A tryptophan sits on a strand of our target, a chromosome segregation ATPase from Cyanophyceae, in a site built from strands, loops and helices. Facing it is a helical minibinder of 63 residues. All structures and binding outcomes here are computed, not measured.

The target, possibly one domain of the protein: MLYLAQVRKNDFLDQQQLRLLARQEAENFWVIIPEEAFILLGKGNTMSEKLLVLVELSPTGDIERLEDATIWVLEMVQNYLTIGITPEFLQQEAERAEHWRQSLTLQNQDLARRSLELEARREQIQALEETLKRDKNAYYKDEA

The starting binder: SNRRRRVMEAIEELAERLQEASQRLLEMLRSGGKYSEEEIYDVIAEIVLLLIKINNEIGKLMQ

Predicted complex (target, then binder):
């Protein structure tokens, strides 16, 4: 799993750590991570404080690849400054994400349909349960 | 419509912040060392997070 992270000093361990800033969810989609996510770099790492890195983590959390993200970010900034944020720029960004969002939309529509089917079934079961509860309560009230 | 308007307003605000941070970065880089590496990296971090937020807000318009 690929992450954007920032080098931070861990004062307690006198070591460097990575603050995870964002996770790549798809080829063109990133999700911001809460501030509390850190990984230790292990002893012997000497990167600049606050350097941005791209880090690939194994499923067990081991660092598989680590590279300087500065050029990657500066290329994005330069592209933005050259074009500006205009309606045309926003449309281009939306189009580049269109494929991924269309896939998510179809998945969300399928999940929404399944959720509506499950909710209808749950309501049916709850109506039956309430009927049985009323019948049971009427029985016990007559005994009391 | 109200949701779309709010998303567009959020994008405009984020874009203004991005433009300001980008200009600060360019000024810092042209200053010839008046700023520490840590200060520069923090601005770069701010910029990339703003870009991610803008892309996410654009996604809301495509729904």
């Amino acid at each position: 799993m690929l992450y954007l992270a920032q080098v931070r000093k861990n004062d307690f361990l006198d070591q460097q750590q990575l603050r995870l800033l964002a996770r790549q969810e798809a080829e063109n989609f990133w999700v911001i991570i809460p501030e509390e996510a850190f990984i230790l770099l292990g002893k012997g790492n000497t990167m600049s404080e606050k350097l941005l890195v791209l880090v690939e983590l194994s499923p067990t959390g081991d660092i598989e690849r680590l590279e300087d993200a500065t050029i990657w970010v500066l290329e994005m900034v330069q592209n933005y400054l050259t074009i500006g944020i205009t309606p045309e720029f926003l449309q281009q960004e939306a189009e580049r994400a269109e494929h991924w969002r269309q896939s998510l939309t179809l998945q969300n529509q399928d999940l929404a349909r399944r959720s509506l089917e499950l909710e209808a079934r749950r309501e049916q079961i709850q109506a039956l349960e309430e009927t049985l509860k009323r019948d049971k309560n009427a029985y016990y009230k007559d005994e009391a | 419509s109200n949701r779309r308007r709010r998303v567009m307003e959020a994008i405009e605000e984020l874009a203004e912040r991005l433009q300001e941070a980008s200009q600060r970065l360019l000024e810092m880089l042209r200053s010839g060392g008046k700023y520490s590496e840590e200060e520069i990296y923090d601005v770069i971090a701010e910029i990339v997070l703003l870009l991610i937020k803008i892309n996410n807000e654009i996604g809301k318009l495509m729904q």

That tryptophan is the target's W30. At the outset, the binder's second helix lays I52 against it and sets other nonpolar side chains against the target's L4, I32, L52, V73, M76 and V77. The binder's first helix rests on the target's Y80, L81, I85 and L90. Each variant makes one swap in the current lead, initially this starting design.

## Q19F

With Q19F, the predicted complex seems just as tightly bound. Neither glutamine nor phenylalanine at this first-helix position keeps a steady contact with the target. The pose shifts, bringing binder N56 to target F29 and W30 while binder I47 leaves target V77, with no net benefit. We keep the starting design.

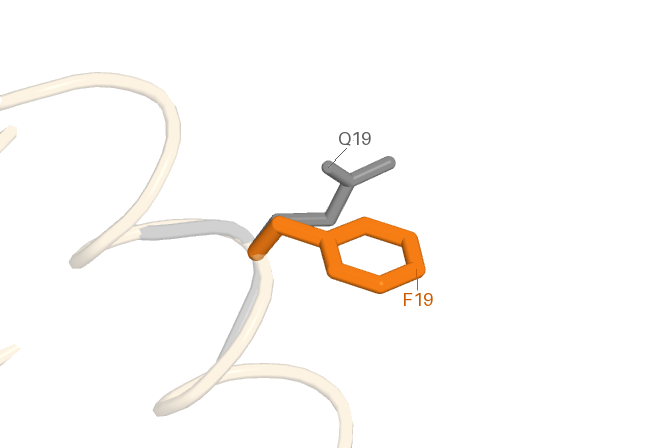
Q19F, with the old side chain gray and the new one orange; target residues, blue in these close-ups, are too distant to be drawn. Dashes in these pictures mark polar contacts in a single prediction; the text goes by what most predictions agree on, which may be fewer bonds.

## I58R

I58R renders the binder more potent at binding the target, by prediction. Late in the second helix, isoleucine lies against the target's L90 and E93. Arginine instead forms a salt bridge with E93, and a positive charge plausibly suits that acidic neighbor better than a hydrocarbon does.

The pose also moves. Binder M8 meets target W100, and binder N56 hydrogen-bonds to the backbone of target W30, while binder I11 and I47 lose target L90 and V77, respectively. The salt bridge may therefore be only part of the explanation. This variant becomes the current lead.

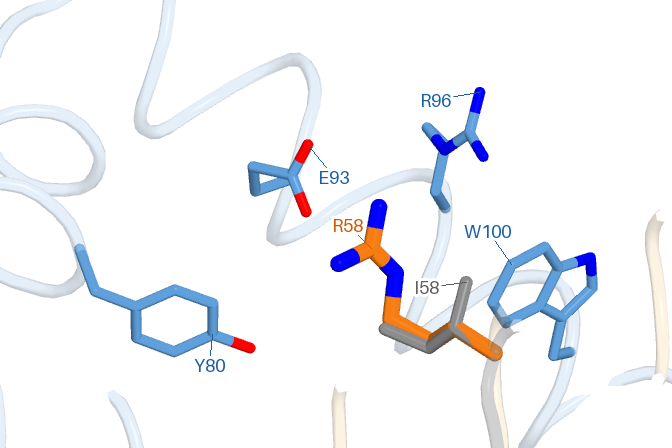
I58R, with the target's Y80, E93, R96 and W100.

## M8G

If M8G is made, binding to the target is likely to be comparable. Methionine in the first helix rests on the target's W100, and glycine, having no side chain, gives that up. We can infer that this contact contributes little. The lead keeps its methionine.

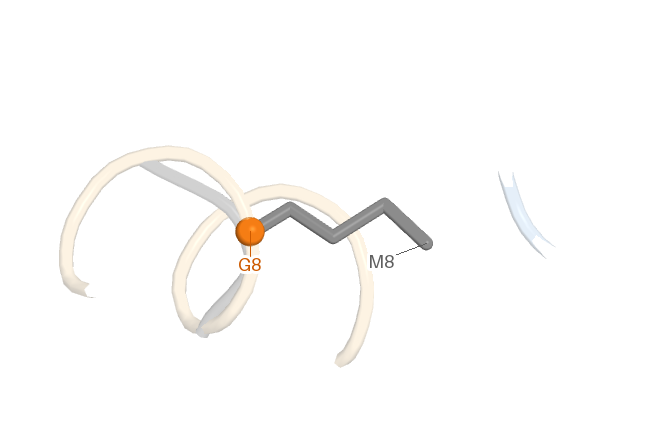
M8G, with no target residue near enough to draw.

## R5Q

The R5Q variant brings no change in predicted affinity. Arginine, early in the first helix, lies against the target's L104, whereas the shorter glutamine finds no lasting partner. As the pose adjusts, binder L18 gains target Y80 and binder M8 loses target W100. These changes may offset one another, and the lead stands.

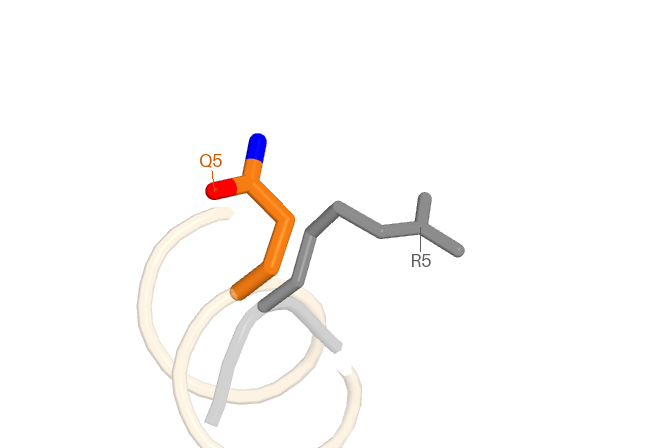
R5Q, with no target residue close enough to show.

## A45S

With A45S, the modelled complex seems more loosely bound. Alanine in the second helix sits against the target's L52, and so does serine. But serine brings a hydroxyl to a greasy surface, where it probably gives up water without adequate compensation.

The pose shifts too, costing binder D42 its hydrogen bond to target Q6, and binder M8 its contact with target W100. Even a small polar addition seems unwelcome here, and we keep alanine.

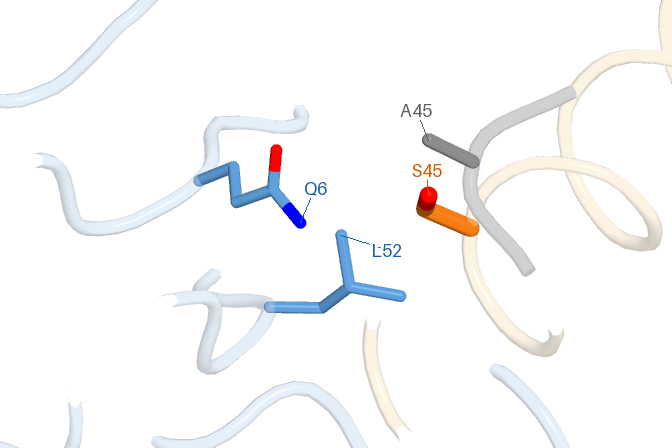
A45S, with the target's Q6 and L52.

## S22L

S22L is predicted to make the binder more potent at binding the target. In the current lead, this first-helix serine has no steady partner. Leucine reaches far enough to graze the target's V77 and L81, and its nonpolar side chain is a natural match for both.

That touch is light, so the accompanying change of pose may matter as well. Binder L18 settles on target Y80 and binder N55 hydrogen-bonds to the backbone of target N28, although binder M8 leaves target W100. We carry S22L forward alongside I58R.

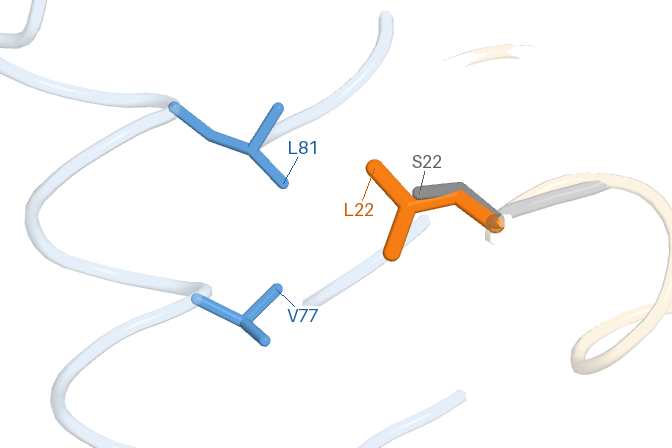
S22L, with the target's V77 and L81.

## I44L

If we make I44L, binding is likely to be better. Isoleucine in the second helix packs against the target's L52 and V73; leucine only brushes them, along with T70. Those contacts don't readily explain a gain. Leucine branches farther from the backbone and generally favors helices more, so shape or helix stability could be responsible. I44L joins the current lead.

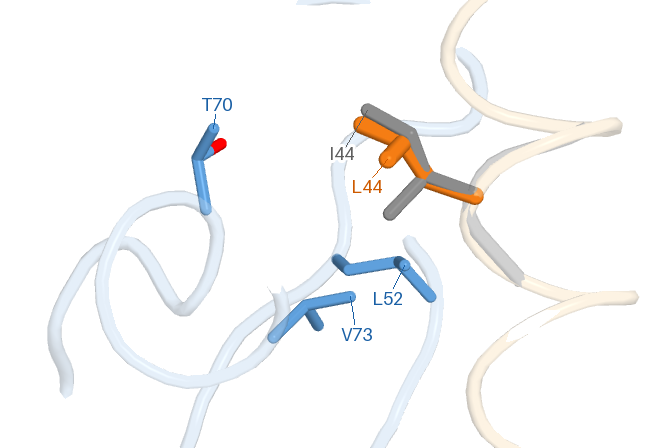
I44L, with the target's L52, T70 and V73.

## R4Y

For the R4Y variant, computed affinity is essentially unchanged. Arginine near the start of the first helix holds no steady target contact. Tyrosine makes a hydrogen bond to the target's E93 in a shifted pose, but that bond may be worth little more than the bonds to water it replaces. The swap is set aside.

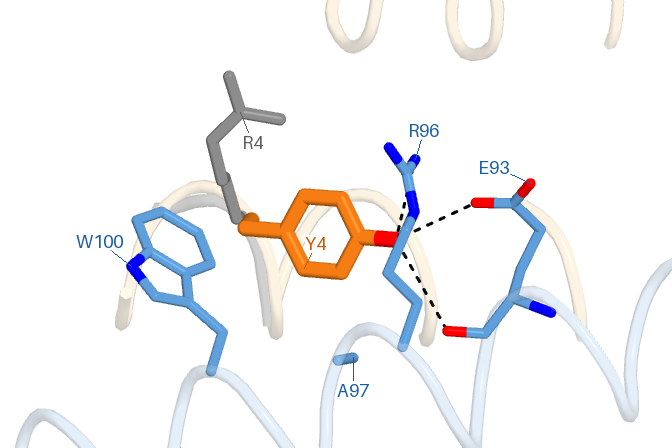
R4Y, with the target's E93, R96, A97 and W100.

## E37K

With E37K, the complex is expected to hold together about as tightly. Glutamate and lysine, early in the second helix, both just skim the target's loop residue S48. Although the charge reverses and the pose moves, neither forms a salt bridge with the target, which may explain the indifference. The lead is unchanged.

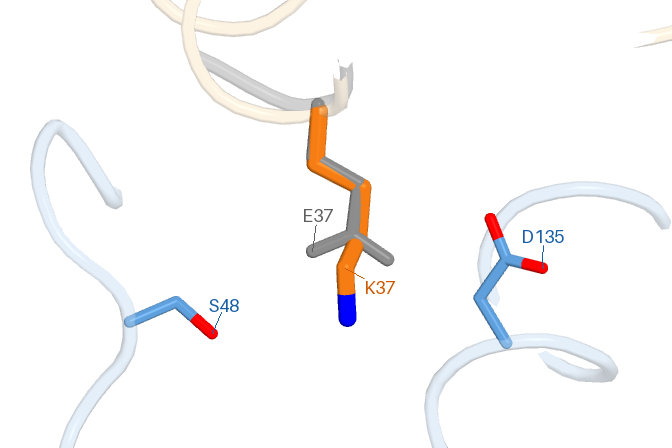
E37K, with the target's S48 and D135.

## Q19L

Q19L leaves the binder neither more nor less potent in the prediction. The pose shifts, but leucine, like glutamine and phenylalanine at this first-helix position, finds no stable hold on the target. A greasier side chain apparently offers little without a surface to cover. Glutamine stays.

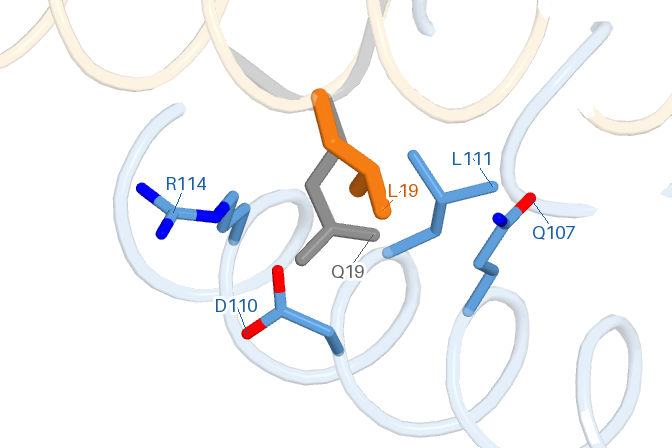
Q19L, with the target's Q107, D110, L111 and R114.

## L26A

If L26A is made, we expect comparable binding. The pose changes, but neither leucine nor alanine at this spot in the first helix engages the target consistently. Trimming the side chain seems to remove nothing the interface depends on. We stay with the current lead.

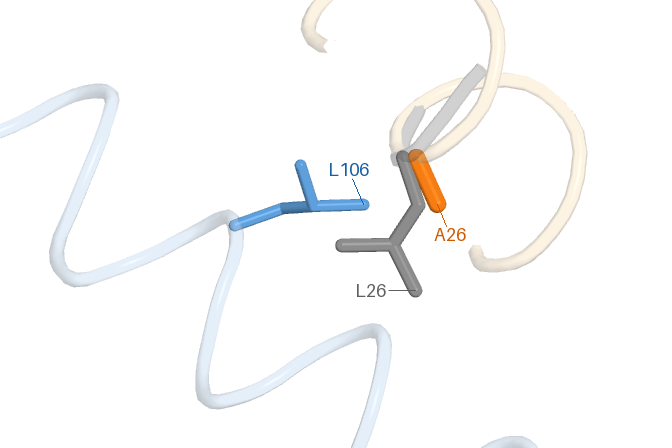
L26A, with the target's L106.

## N56F

The N56F variant shows neither a gain nor a loss in predicted affinity. Asparagine in the second helix hydrogen-bonds to the backbone of the target's W30. Phenylalanine cannot make that bond and, as the binder repositions, leans on the target's F29 instead. This looks like an even trade of a polar contact for an aromatic one. We retain asparagine.

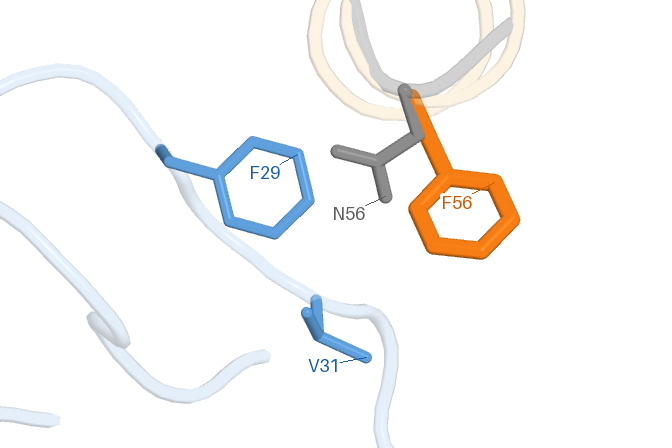
N56F, with the target's F29 and V31.

## E12K

With E12K, the modelled complex appears no tighter and no looser. Glutamate in the first helix has no regular target partner. In a shifted pose, lysine lies against the target's F89 and forms a salt bridge with E93. The chemistry looks suitable, and the contacts don't explain why it brings no benefit. The lead remains as it is.

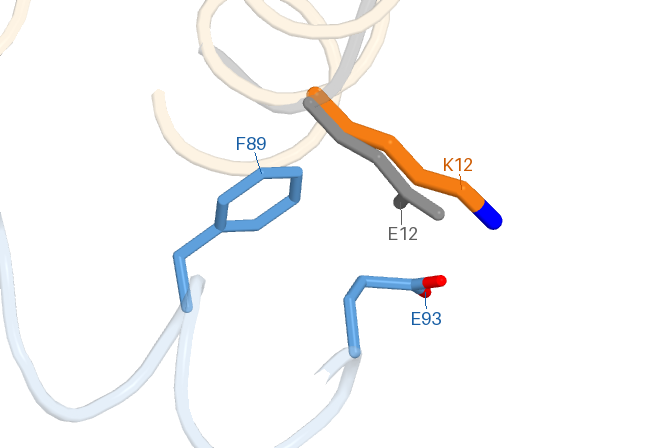
E12K, with the target's F89 and E93.

## N2G

N2G has no appreciable effect on the binder's predicted potency. At the very beginning of the first helix, neither asparagine nor glycine maintains contact with the target. The pose moves, but this position seems to lie outside the working interface. We do not adopt the swap.

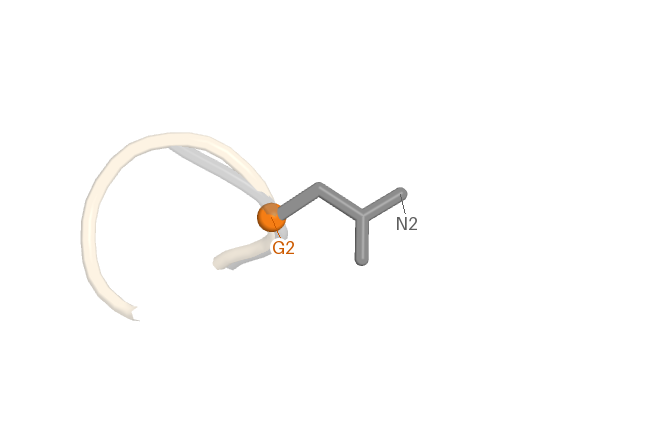
N2G, with no target residue within drawing range.

## L26M

If we introduce L26M, binding is likely to be much the same. Where leucine has no steady contact, the flexible methionine reaches from the first helix to the target's W100, L104 and Q107 in an altered pose. Since alanine, leucine and methionine all fare alike, touching that patch seems to add little. Leucine stays.

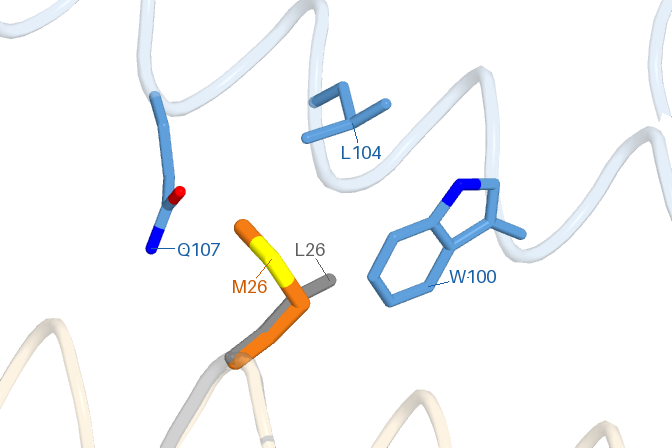
L26M, with the target's W100, L104 and Q107.

## E16S

The E16S variant comes out with about the same computed affinity. It removes a negative charge from the first helix and the pose shifts, but neither side chain has a lasting target contact. That charge presumably matters little to the interface, and the lead keeps it.

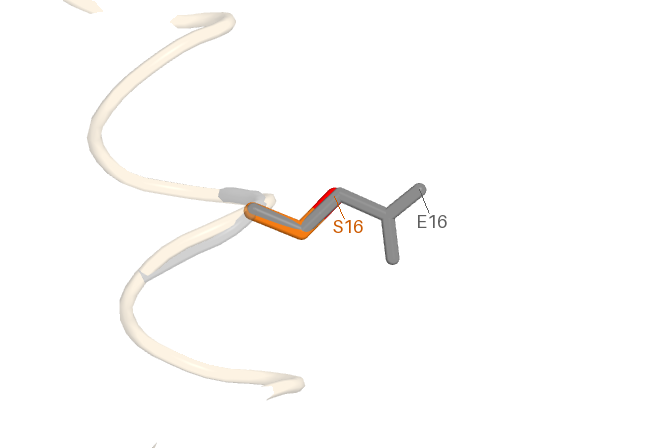
E16S, with no target residue nearby to display.

## R4K

With R4K, the predicted complex seems as tightly bound as before. Lysine preserves the positive charge early in the first helix and, like arginine, has no steady target partner, though the pose moves. Together with the tyrosine variant, this suggests a tolerant position. We leave arginine in place.

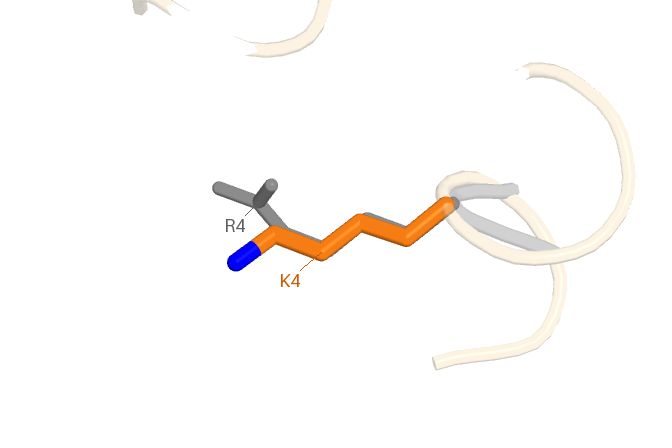
R4K, with no target residue close enough to appear.

## What this target wants

The best design overall combines I58R, S22L and I44L, and is predicted to bind far better than the start, with a confidently modelled interface.

Its sequence: SNRRRRVMEAIEELAERLQEALQRLLEMLRSGGKYSEEEIYDVLAEIVLLLIKINNERGKLMQ

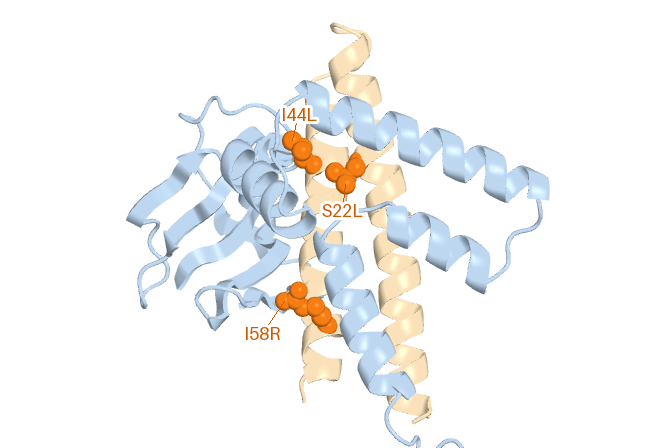
The whole final complex, with the target pale blue, the binder pale orange and side chains that differ from the start as orange spheres.

The predictions favor a nonpolar face on the binder's second helix. Binder A45 meets target L52, and V48 nestles among target L4, W72, V73 and M76. Binder L49, I52 and K53 cover target I32, with I52 also on W30, while binder L51 and I54 meet target Y80. From the first helix, L18 adds to the cover on Y80 and L22 rests on target V77. Apart from 22 and 45, these positions go unvaried, so their preferences are inferred from the modelled structure.

Polar contacts flank that face. Binder D42 forms a salt bridge with target K50 and a hydrogen bond with Q6, and binder E38 and Y41 also lie against K50. Binder N55 and N56 bond to the target backbone at N28 and W30, although phenylalanine serves about equally at 56.

The predictions also prefer leucine at binder position 44 and arginine at 58, over isoleucine in both cases. Neither is among the final model's steady contacts, so the reasons remain uncertain. They offer no reward for reaching toward target W100 and L104, or for the extra bonds to E93 from binder positions 4 and 12. What they favor is leucine at 22, beside the nonpolar core, and a small nonpolar side chain at 45, where serine's hydroxyl is best avoided.